# Mutating an antibody Fv against a Fis family transcriptional regulator

The surface covered by this antibody was a mostly helical patch on a Fis family transcriptional regulator from Actinomycetes. One helix presented valine and phenylalanine among polar and charged side chains, and the nearby C-terminal segment added arginines, acidic residues and a leucine. All structures and binding effects described here came from calculation rather than experiment.

Target sequence: MLSDREIAILEFERRWWLDTSAKNEHIRGEFGVDPVRYFQQLNRLIERPEALDFDPVLVRMLLRRRDEEL

Starting Fv: VH: QVQLVQSGAEVKKPGSSVKVSCKASGYNLSNFNFNWVRQAPGQGLEYLGIILFYYGVLNYNEKFKGRVTITADKSTSTAYMELSSLRSEDTAVYYCARINTDELPGSKGKDVWGQGTMVTVSS VL: DVVMTQSPLSLPVTLGQPASISCRSSQSLLNDDGVQLLYWFQQRPGQSPRRLIYQASNRDSGVPDRFSGSGSGTDFTLKISRVEAEDVGVYYCMQSISTSLTFGQGTKLEIK

In silico complex, binder last:
């Protein structure tokens, strides 16, 4: 089961972000954490079955983008 | 099995720079992070900073900000740490490591450390 | 910076006897999810460090069950129920409540 924080991260990723700098500022404001911490959490979260069940289109897209750049 | 292999020992003069490499090998590097930690002879561990391999996001220990540059090369699975304006007190073993410290939920995955790179700064 | 203070800094122990290492932080290591962001590392002579305990009390895979971690907030303890010769080395606590990670000074465990 996903926590409120985990759901908030996935919902945040649903937004369209044009600019990495702007995204990072919003991360600090909305989550109160350094972007390093946020992205560590995101990267782990999208590998969990619960995240896939919550939003399969988003999670598959995030995994595909990561896998294509690797 | 993930392994981290670092570049060899270096002897440097004060005022110069050193660049230490750390090559990752093994499976599933997508969730990989490279932390840099140093240890002066007979002293404890001191954190320098981190880069997230995939995202390229990084953070530096404020003490070293301006002197430390951390980069990564995805094509060679290698992270680099460069320390500039070297002084004798920078003499230390420099480690790269994967250490999972984010906690949503629980930290998983065993830490992995490189073998260390001795950097000696002497006149 | 979060200051991490260990005691004792030197710990001579007789083989087979228990050992206890204290770590205190300058601020709480409890995050919003109720997780204690405190870690214990072991560094054997001539080796790289390795993590023993994550999130204050969870042993990493392959760590003997004679090692246990406890504590919360600002006060944490690593215990070894029966010290063995292979346990010689330096033990460090580390916090991750900040992305600027900090270690304690280290506790050198030696056999008497």
């Amino acid at each position: 089961m996903l926590s409120d924080r985990e759901i908030a991260i996935l919902e945040f990723e649903r937004r369209w972000w044009l600019d990495t700098s702007a995204k990072n500022e919003h991360i600090r404001g909305e989550f109160g954490v350094d972007p390093v911490r946020y992205f560590q959490q995101l990267n782990r979260l999208i590998e969990r079955p619960e995240a896939l069940d919550f939003d399969p289109v988003l999670v598959r897209m995030l995994l595909r983008r990561r896998d294509e750049e690797l | 099995q993930v392994q981290l292999v670092q570049s060899g020992a270096e002897v440097k003069k004060p005022g110069s720079s050193v660049k230490v490499s750390c090559k990752a090998s093994g499976y599933n590097l997508s969730n990989f992070n490279f932390n840099w930690v140093r240890q002066a002879p007979g002293q404890g561990l001191e954190y320098l900073g981190i880069i997230l391999f995939y995202y390229g996001v990084l953070n530096y220990n404020e003490k070293f900000k301006g002197r430390v540059t951390i980069t990564a090369d995805k094509s060679t699975s290698t992270a680099y740490m460069e320390l500039s304006s070297l002084r004798s007190e920078d003499t230390a073993v420099y480690y790269c490591a994967r250490i999972n410290t984010d906690e949503l939920p629980g930290s998983k995955g065993k830490d992995v450390w490189g073998q260390g790179t001795m950097v000696t700064v002497s006149s | 910076d979060v200051v991490m203070t260990q005691s004792p800094l030197s710990l001579p122990v007789t083989l087979g006897q228990p050992a206890s290492i204290s770590c205190r932080s300058s601020q709480s290591l409890l995050n919003d999810d109720g997780v204690q962001l405190l870690y214990w590392f072991q560094q054997r002579p001539g080796q790289s460090p390795r993590r023993l305990i994550y999130q204050a009390s969870n042993r990493d895979s392959g760590v003997p069950d004679r090692f246990s971690g406890s504590g919360s907030g600002t006060d944490f303890t690593l215990k070894i129920s029966r010290v063995e010769a292979e346990d010689v080395g330096v033990y460090y606590c580390m916090q991750s409540i900040s992305t600027s990670l900090t270690f304690g000074q280290g506790t050198k465990l030696e056999i008497k």

Antibody residues are marked HC (heavy chain) or LC (light chain), and unmarked residues belong to the target. Numbering is sequential along each chain.

In the starting model, the heavy-chain loop CDR-H2 lay across Val36 and Phe39 and reached the C-terminal segment. CDR-H1 met Asn43 and Arg66, CDR-H3 met Gln40 and Arg44, and CDR-L3 sat against Asp34 and Arg37. Each candidate was built from, and compared with, the best design so far, called the incumbent.

## 1. HC D102L and HC L104Y

In CDR-H3, HC Asp102 lay against Gln40 and formed a salt bridge with Arg44, while HC Leu104 touched Glu6 and Gln41. The double mutation was predicted to diminish binding and was set aside. No reliable pose emerged, so the new contacts were unknown. Removing the charge that paired with Arg44 was a plausible cost, although the bulkier tyrosine could also have contributed.

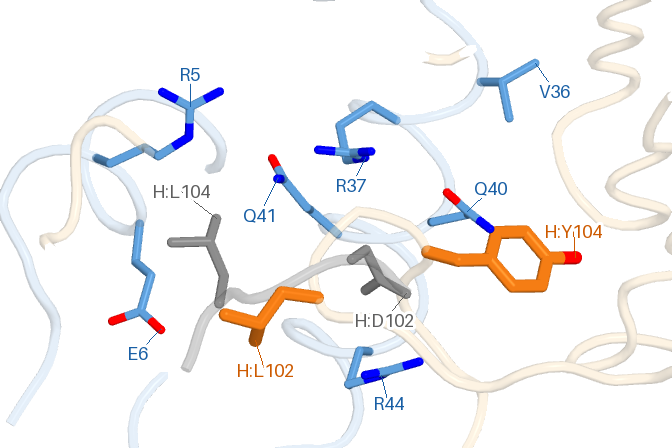
HC D102L and HC L104Y are overlaid on the starting pose, with old side chains gray, new ones orange, and target residues including Glu6, Gln40, Gln41 and Arg44 blue. Dashes in these pictures mark polar contacts in a single prediction; only those that persist from model to model count as bonds in the text.

## 2. HC L58T and HC L104G

HC Leu58 in CDR-H2 only grazed Val36, and HC Leu104 still rested on Glu6 and Gln41. Computed binding went up, and this candidate became the incumbent. HC Thr58 brushed Asp34 and Val36, HC Gly104 made no lasting contact, and HC Phe53 gained packing against Leu70. A more flexible CDR-H3 may have let the Fv settle differently, but neither mutation was tested alone.

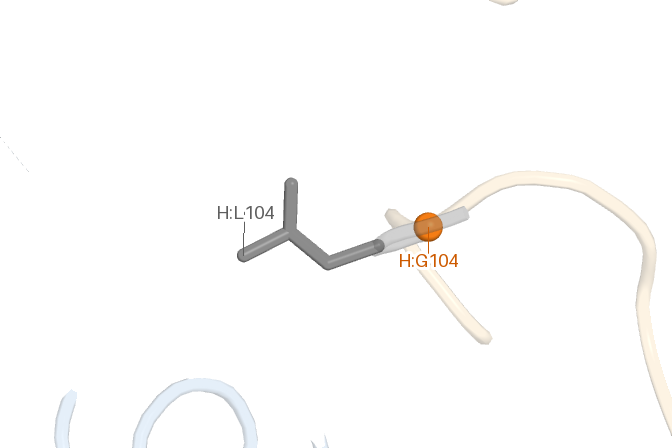
HC L104G is shown with the earlier binder overlaid on the new pose and no target residue near enough to draw.

## 3. HC N31E and HC Y55A

HC Asn31 in CDR-H1 and HC Tyr55 in CDR-H2 both touched and hydrogen-bonded to Asn43, and the tyrosine also lay against Phe39. The calculation disfavored the pair. HC Glu31 had no stable partner, HC Ala55 kept only Phe39, and neighbouring residues lost packing against Phe39, Arg66 and Glu69. Giving up the bonds to Asn43 probably contributed.

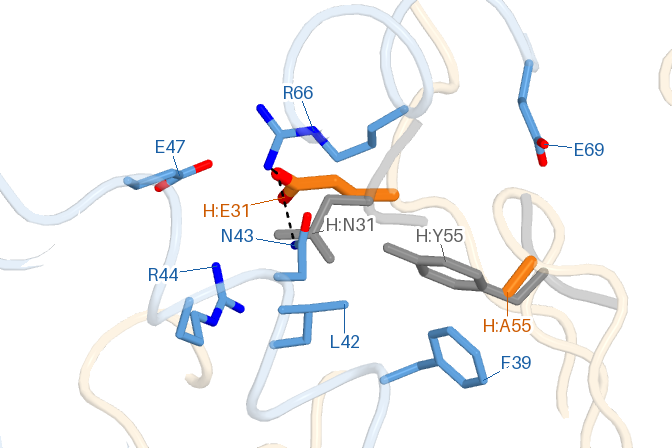
HC N31E and HC Y55A are shown with target Phe39, Asn43, Glu47 and Arg66.

## 4. HC N28T

HC Asn28 in CDR-H1 had no persistent contact with the target. Computed binding stayed about level with threonine, and the incumbent stood. The new side chain found no partner either, suggesting that this position lay outside the working interface.

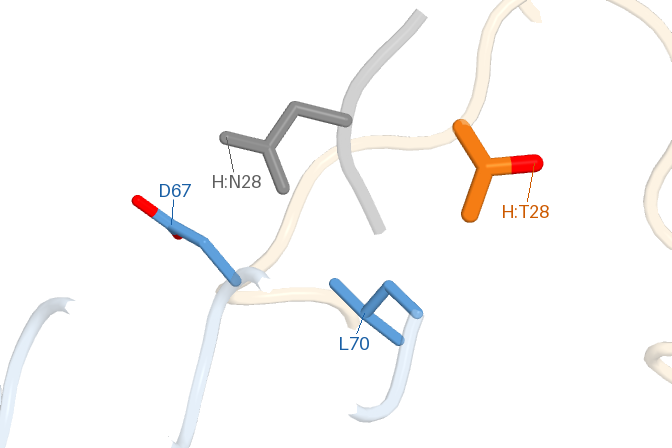
HC N28T is shown with target Asp67 and Leu70.

## 5. HC S30N

HC Ser30, also in CDR-H1, rested against Arg66 and Leu70. The candidate was predicted to bind about as well as the incumbent and was not adopted. Asparagine kept both contacts and added a hydrogen bond to Asp67, while HC Glu103 lost contact with Arg37. An exposed hydrogen bond often gains little because it replaces bonds to water, which may have applied here.

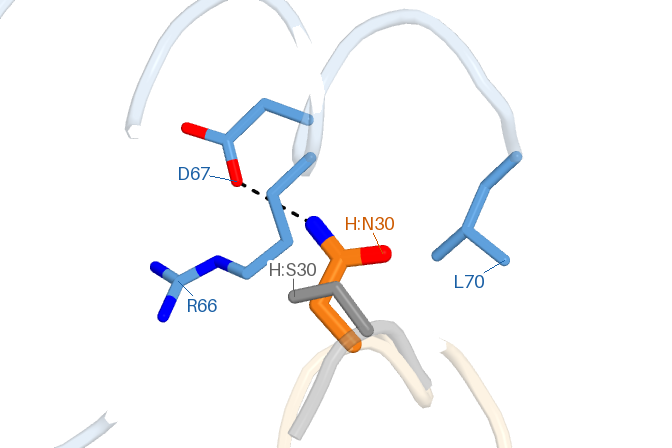
HC S30N appears beside target Arg66, Asp67 and Leu70.

## 6. HC F53L and LC S98E

HC Phe53 in CDR-H2 leaned on Leu70, and LC Ser98 in CDR-L3 made a backbone hydrogen bond to Arg37. The modelled interface improved, and both mutations were carried forward. LC Glu98 preserved the backbone bond, but HC Leu53 had no steady partner and HC Ser30 lost Leu70. These contacts did not explain the gain, though added negative charge near Arg37 was one possible contributor.

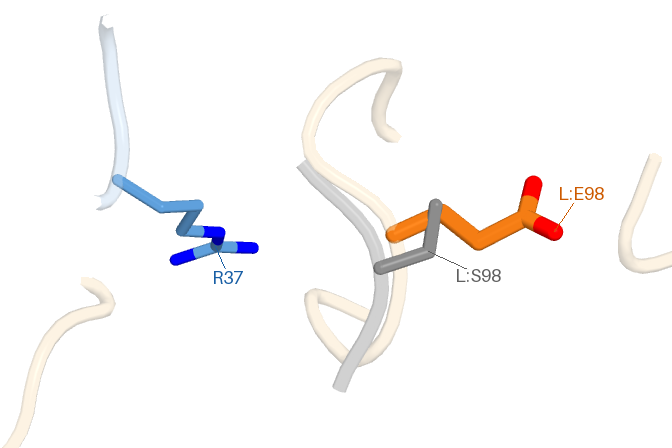
LC S98E appears beside target Arg37.

## 7. HC Y55L

HC Tyr55 now nestled against Phe39, Leu42 and Asn43 and hydrogen-bonded to Asn43. With leucine, computed binding went down sharply, and the tyrosine was retained. HC Leu55 reached only Phe39, and CDR-H1 lost interactions with Glu47 and Arg66. This single mutation suggested that hydrophobicity alone was insufficient: the site appeared to need tyrosine's combination of a broad ring and a polar tip.

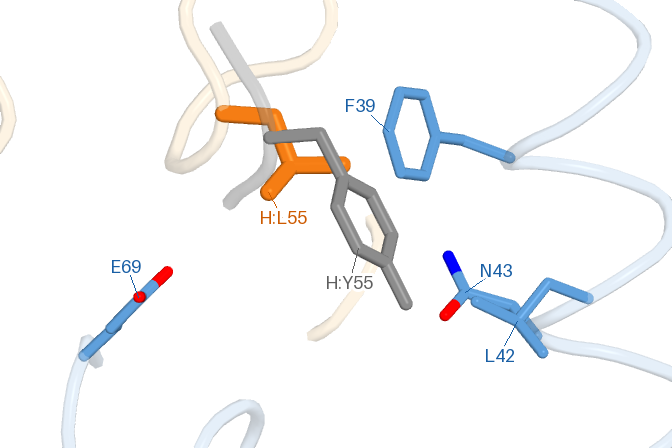
HC Y55L is shown with target Phe39, Leu42, Asn43 and Glu69.

## 8. HC T101W

HC Thr101 in CDR-H3 made only glancing contact with Arg37. The calculation had no clear preference for tryptophan, so the incumbent remained. The large ring covered Val36, Arg37 and Gln40, but hydrogen bonds from HC Tyr54 to Arg66 and from LC Glu98 to Arg37 disappeared. The gains and losses may have cancelled.

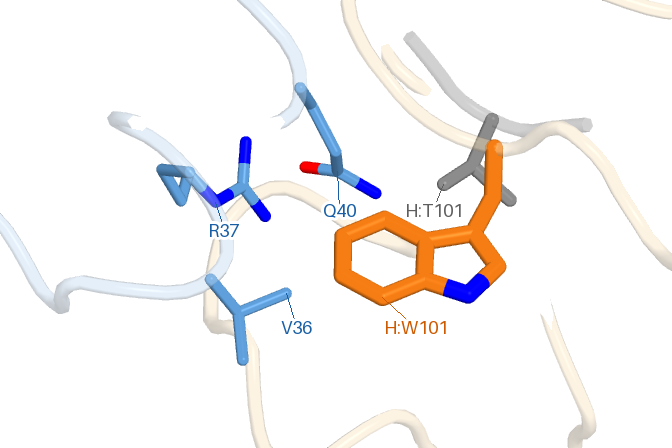
HC T101W is shown with target Val36, Arg37 and Gln40.

## 9. LC S96A

LC Ser96 in CDR-L3 held Arg37 through a backbone hydrogen bond. Predicted binding was essentially unchanged, and the mutation was not kept. Alanine made the same bond, which implied that the serine hydroxyl mattered little.

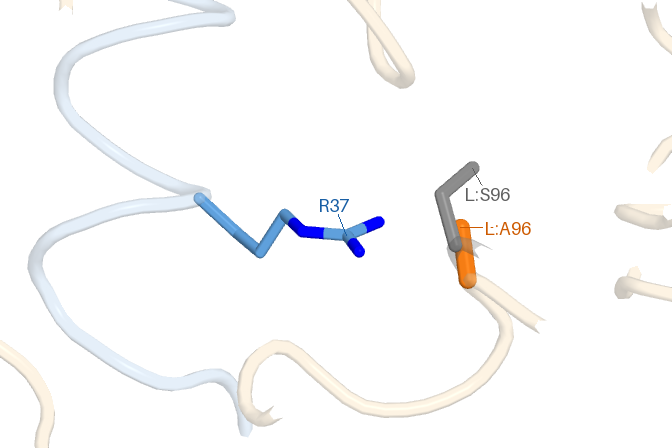
LC S96A appears beside target Arg37.

## 10. HC Y54A

HC Tyr54 in CDR-H2 lay against Arg65, Arg66, Glu69 and Leu70 and hydrogen-bonded to the backbone of Arg66. Trimming it to alanine was predicted to boost binding greatly, giving a new incumbent.

HC Ala54 merely skimmed Arg66 and Leu70. However, HC Tyr55 gained packing against Arg66, and the framework residue HC Lys74 gained hydrogen bonds to the backbones of Arg65 and Arg66. HC Asn31 lost interactions with Asn43, Glu47 and Arg66. Despite its many contacts, the removed ring had probably kept the C-terminal segment from a better fit against the antibody.

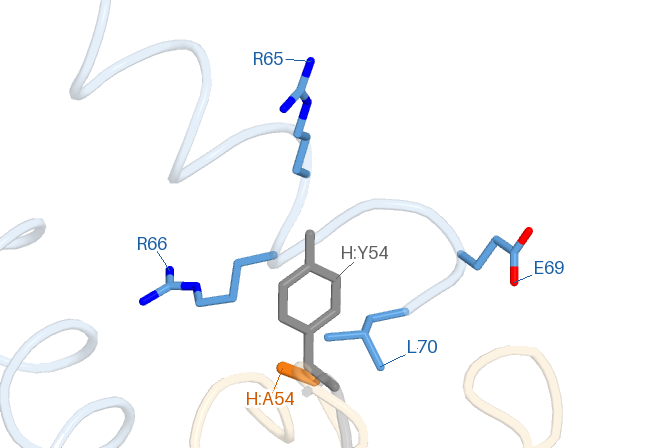
HC Y54A is shown with target Arg65, Arg66, Glu69 and Leu70.

## 11. HC S30T

In the new incumbent, HC Ser30 touched only Arg66. The threonine candidate was predicted to bind worse and was dropped. It kept that contact, and HC Asn31 even regained a hydrogen bond to Arg66, so the contacts offered no explanation. Threonine branches at its β-carbon, next to the backbone, and may have strained the loop.

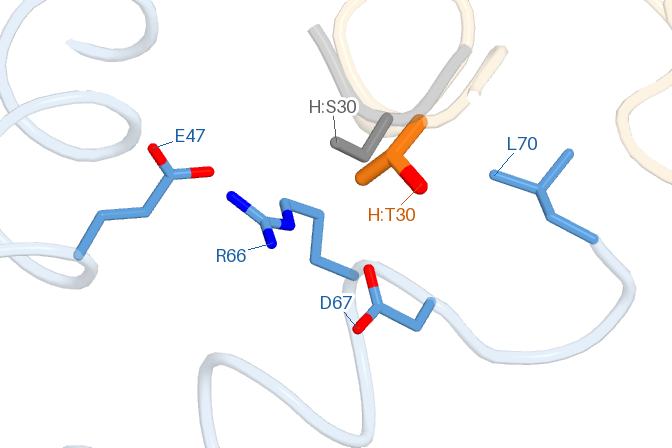
HC S30T is shown with target Glu47, Arg66, Asp67 and Leu70.

## 12. HC S30I

Isoleucine next replaced the same serine beside Arg66. The modelled interface deteriorated, and serine stayed. HC Ile30 reached Arg66, Asp67 and Leu70, and HC Asn31 bonded to Glu47, but HC Leu53 and HC Lys74 lost the packing against Leu70 that they had in the incumbent. This larger β-branched residue may have made its contacts at its neighbours' expense.

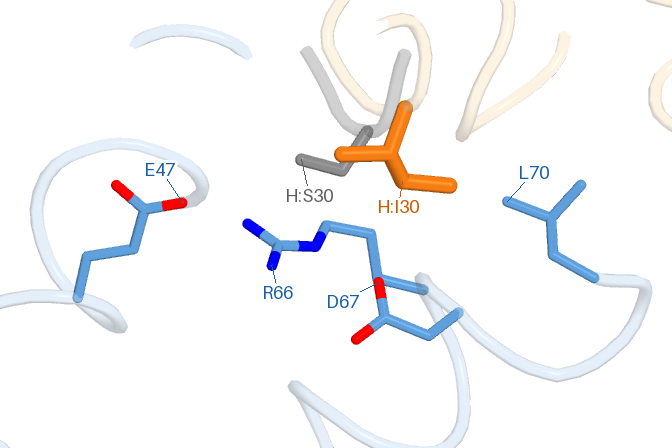
HC S30I appears with target Glu47, Arg66, Asp67 and Leu70.

## 13. HC S30K and HC L53Q

HC Ser30 and HC Leu53 rested on Arg66 and Leu70, respectively. The pair was disfavored by the calculation and discarded. HC Lys30 formed a salt bridge with Asp67, but HC Gln53 had no lasting contact, and HC Lys74 lost its bonds to the backbones of Arg65 and Glu68. The new charge pair apparently could not repay these losses, although the effects of the two mutations were not separated.

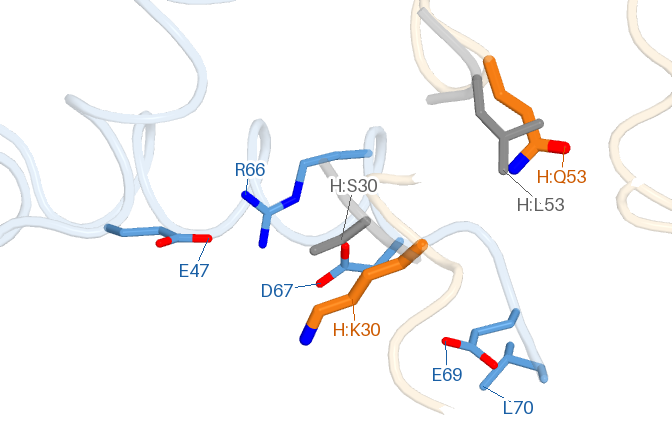
HC S30K and HC L53Q are shown with target Arg66, Asp67, Glu69 and Leu70.

## 14. LC E98D and LC T99G

LC Glu98 made a backbone hydrogen bond to Arg37, while LC Thr99 bonded to the same arginine and touched Asp34 and Val36. Computed binding hardly moved, leaving the incumbent in place. Neither new residue held the target steadily, but HC Glu103 gained a salt bridge with Arg37, which may have compensated.

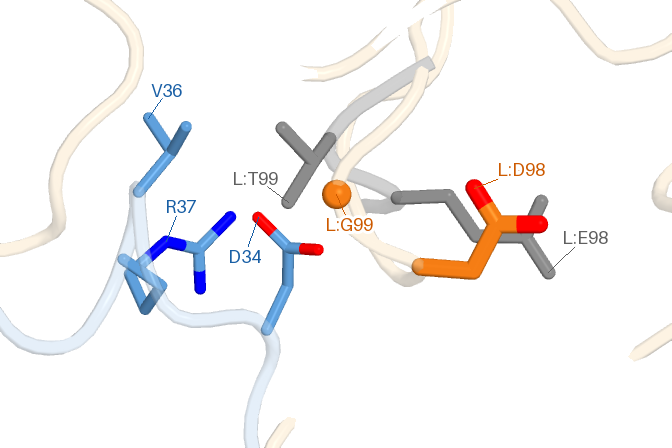
LC E98D and LC T99G are shown with target Asp34, Val36 and Arg37.

## 15. LC S96Q and LC T99R

LC Ser96 and LC Thr99 both bonded to Arg37, with the threonine also resting on Asp34 and Val36. These mutations were predicted to diminish binding and were rejected. Neither replacement made stable contact, and the bonds from HC Asn59 to Asp34 and from LC Glu98 to Arg37 vanished. This time Arg37 gained no substitute partner. Extra bulk, or positive charge near that arginine, may have displaced the loop.

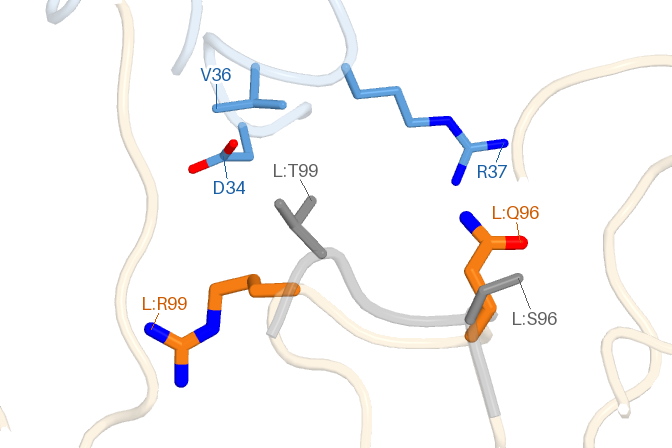
LC S96Q and LC T99R appear with target Asp34, Val36 and Arg37.

## 16. HC Y55Q and HC V57R

HC Tyr55 spanned Phe39, Asn43 and Arg66, and nearby HC Val57 covered Pro35, Val36 and Phe39. The candidate was predicted to bind far worse, and the incumbent stood. Both new residues touched Phe39, with HC Gln55 hydrogen-bonding to Asn43 and HC Arg57 to Asn24. However, their packing no longer extended to Pro35, Val36 or Arg66, and other contacts with the C-terminal segment were lost. Flexible polar chains were probably poor substitutes for the ring and the compact valine, though the share of each was unknown.

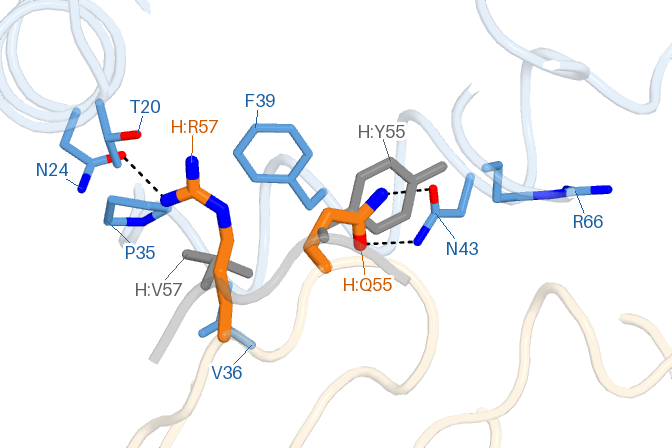
HC Y55Q and HC V57R are shown with target Asn24, Pro35, Val36, Phe39, Asn43 and Arg66.

## The best design and the target's preferences

Candidate 10 ranked highest and was predicted to bind far better than the starting Fv, with a confidently modelled interface. It carried HC F53L, HC Y54A, HC L58T, HC L104G and LC S98E.

Final Fv: VH: QVQLVQSGAEVKKPGSSVKVSCKASGYNLSNFNFNWVRQAPGQGLEYLGIILLAYGVTNYNEKFKGRVTITADKSTSTAYMELSSLRSEDTAVYYCARINTDEGPGSKGKDVWGQGTMVTVSS VL: DVVMTQSPLSLPVTLGQPASISCRSSQSLLNDDGVQLLYWFQQRPGQSPRRLIYQASNRDSGVPDRFSGSGSGTDFTLKISRVEAEDVGVYYCMQSIETSLTFGQGTKLEIK

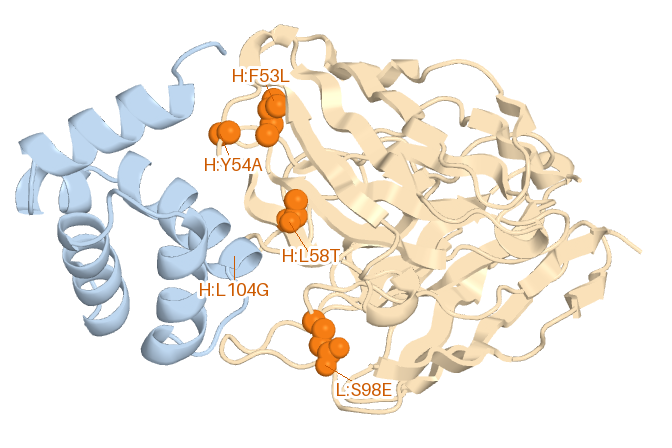
The whole final complex is shown with the target pale blue, the binder pale orange and the side chains that differ from the start as orange spheres.

The predictions favored an interface centred on CDR-H2. Hydrophobic HC Ile50, HC Leu52 and HC Val57 covered the patch formed by Pro35, Val36 and Phe39, with HC Asn59 bonding to Asp34 at its edge. The clearest requirement was tyrosine at HC 55, packing against Phe39 and Arg66 while hydrogen-bonding to Asn43.

Toward the target's C-terminus, the calculation preferred little bulk. Alanine at HC 54 appeared to let HC Lys74 reach the target backbone, while HC Leu53 met Leu70. Serine suited HC 30, and asparagine was tolerated there in an earlier incumbent. Arg37 seemed to need polar partners, either hydrogen bonds from CDR-L3 or a nearby acidic side chain.

The changes to avoid, by these predictions, were replacing HC Tyr55, keeping tyrosine at HC 54 and placing β-branched residues at HC 30. Paired mutations also argued, less firmly, against long basic side chains at HC 30, HC 57 or LC 99, and against removing the charge of HC Asp102.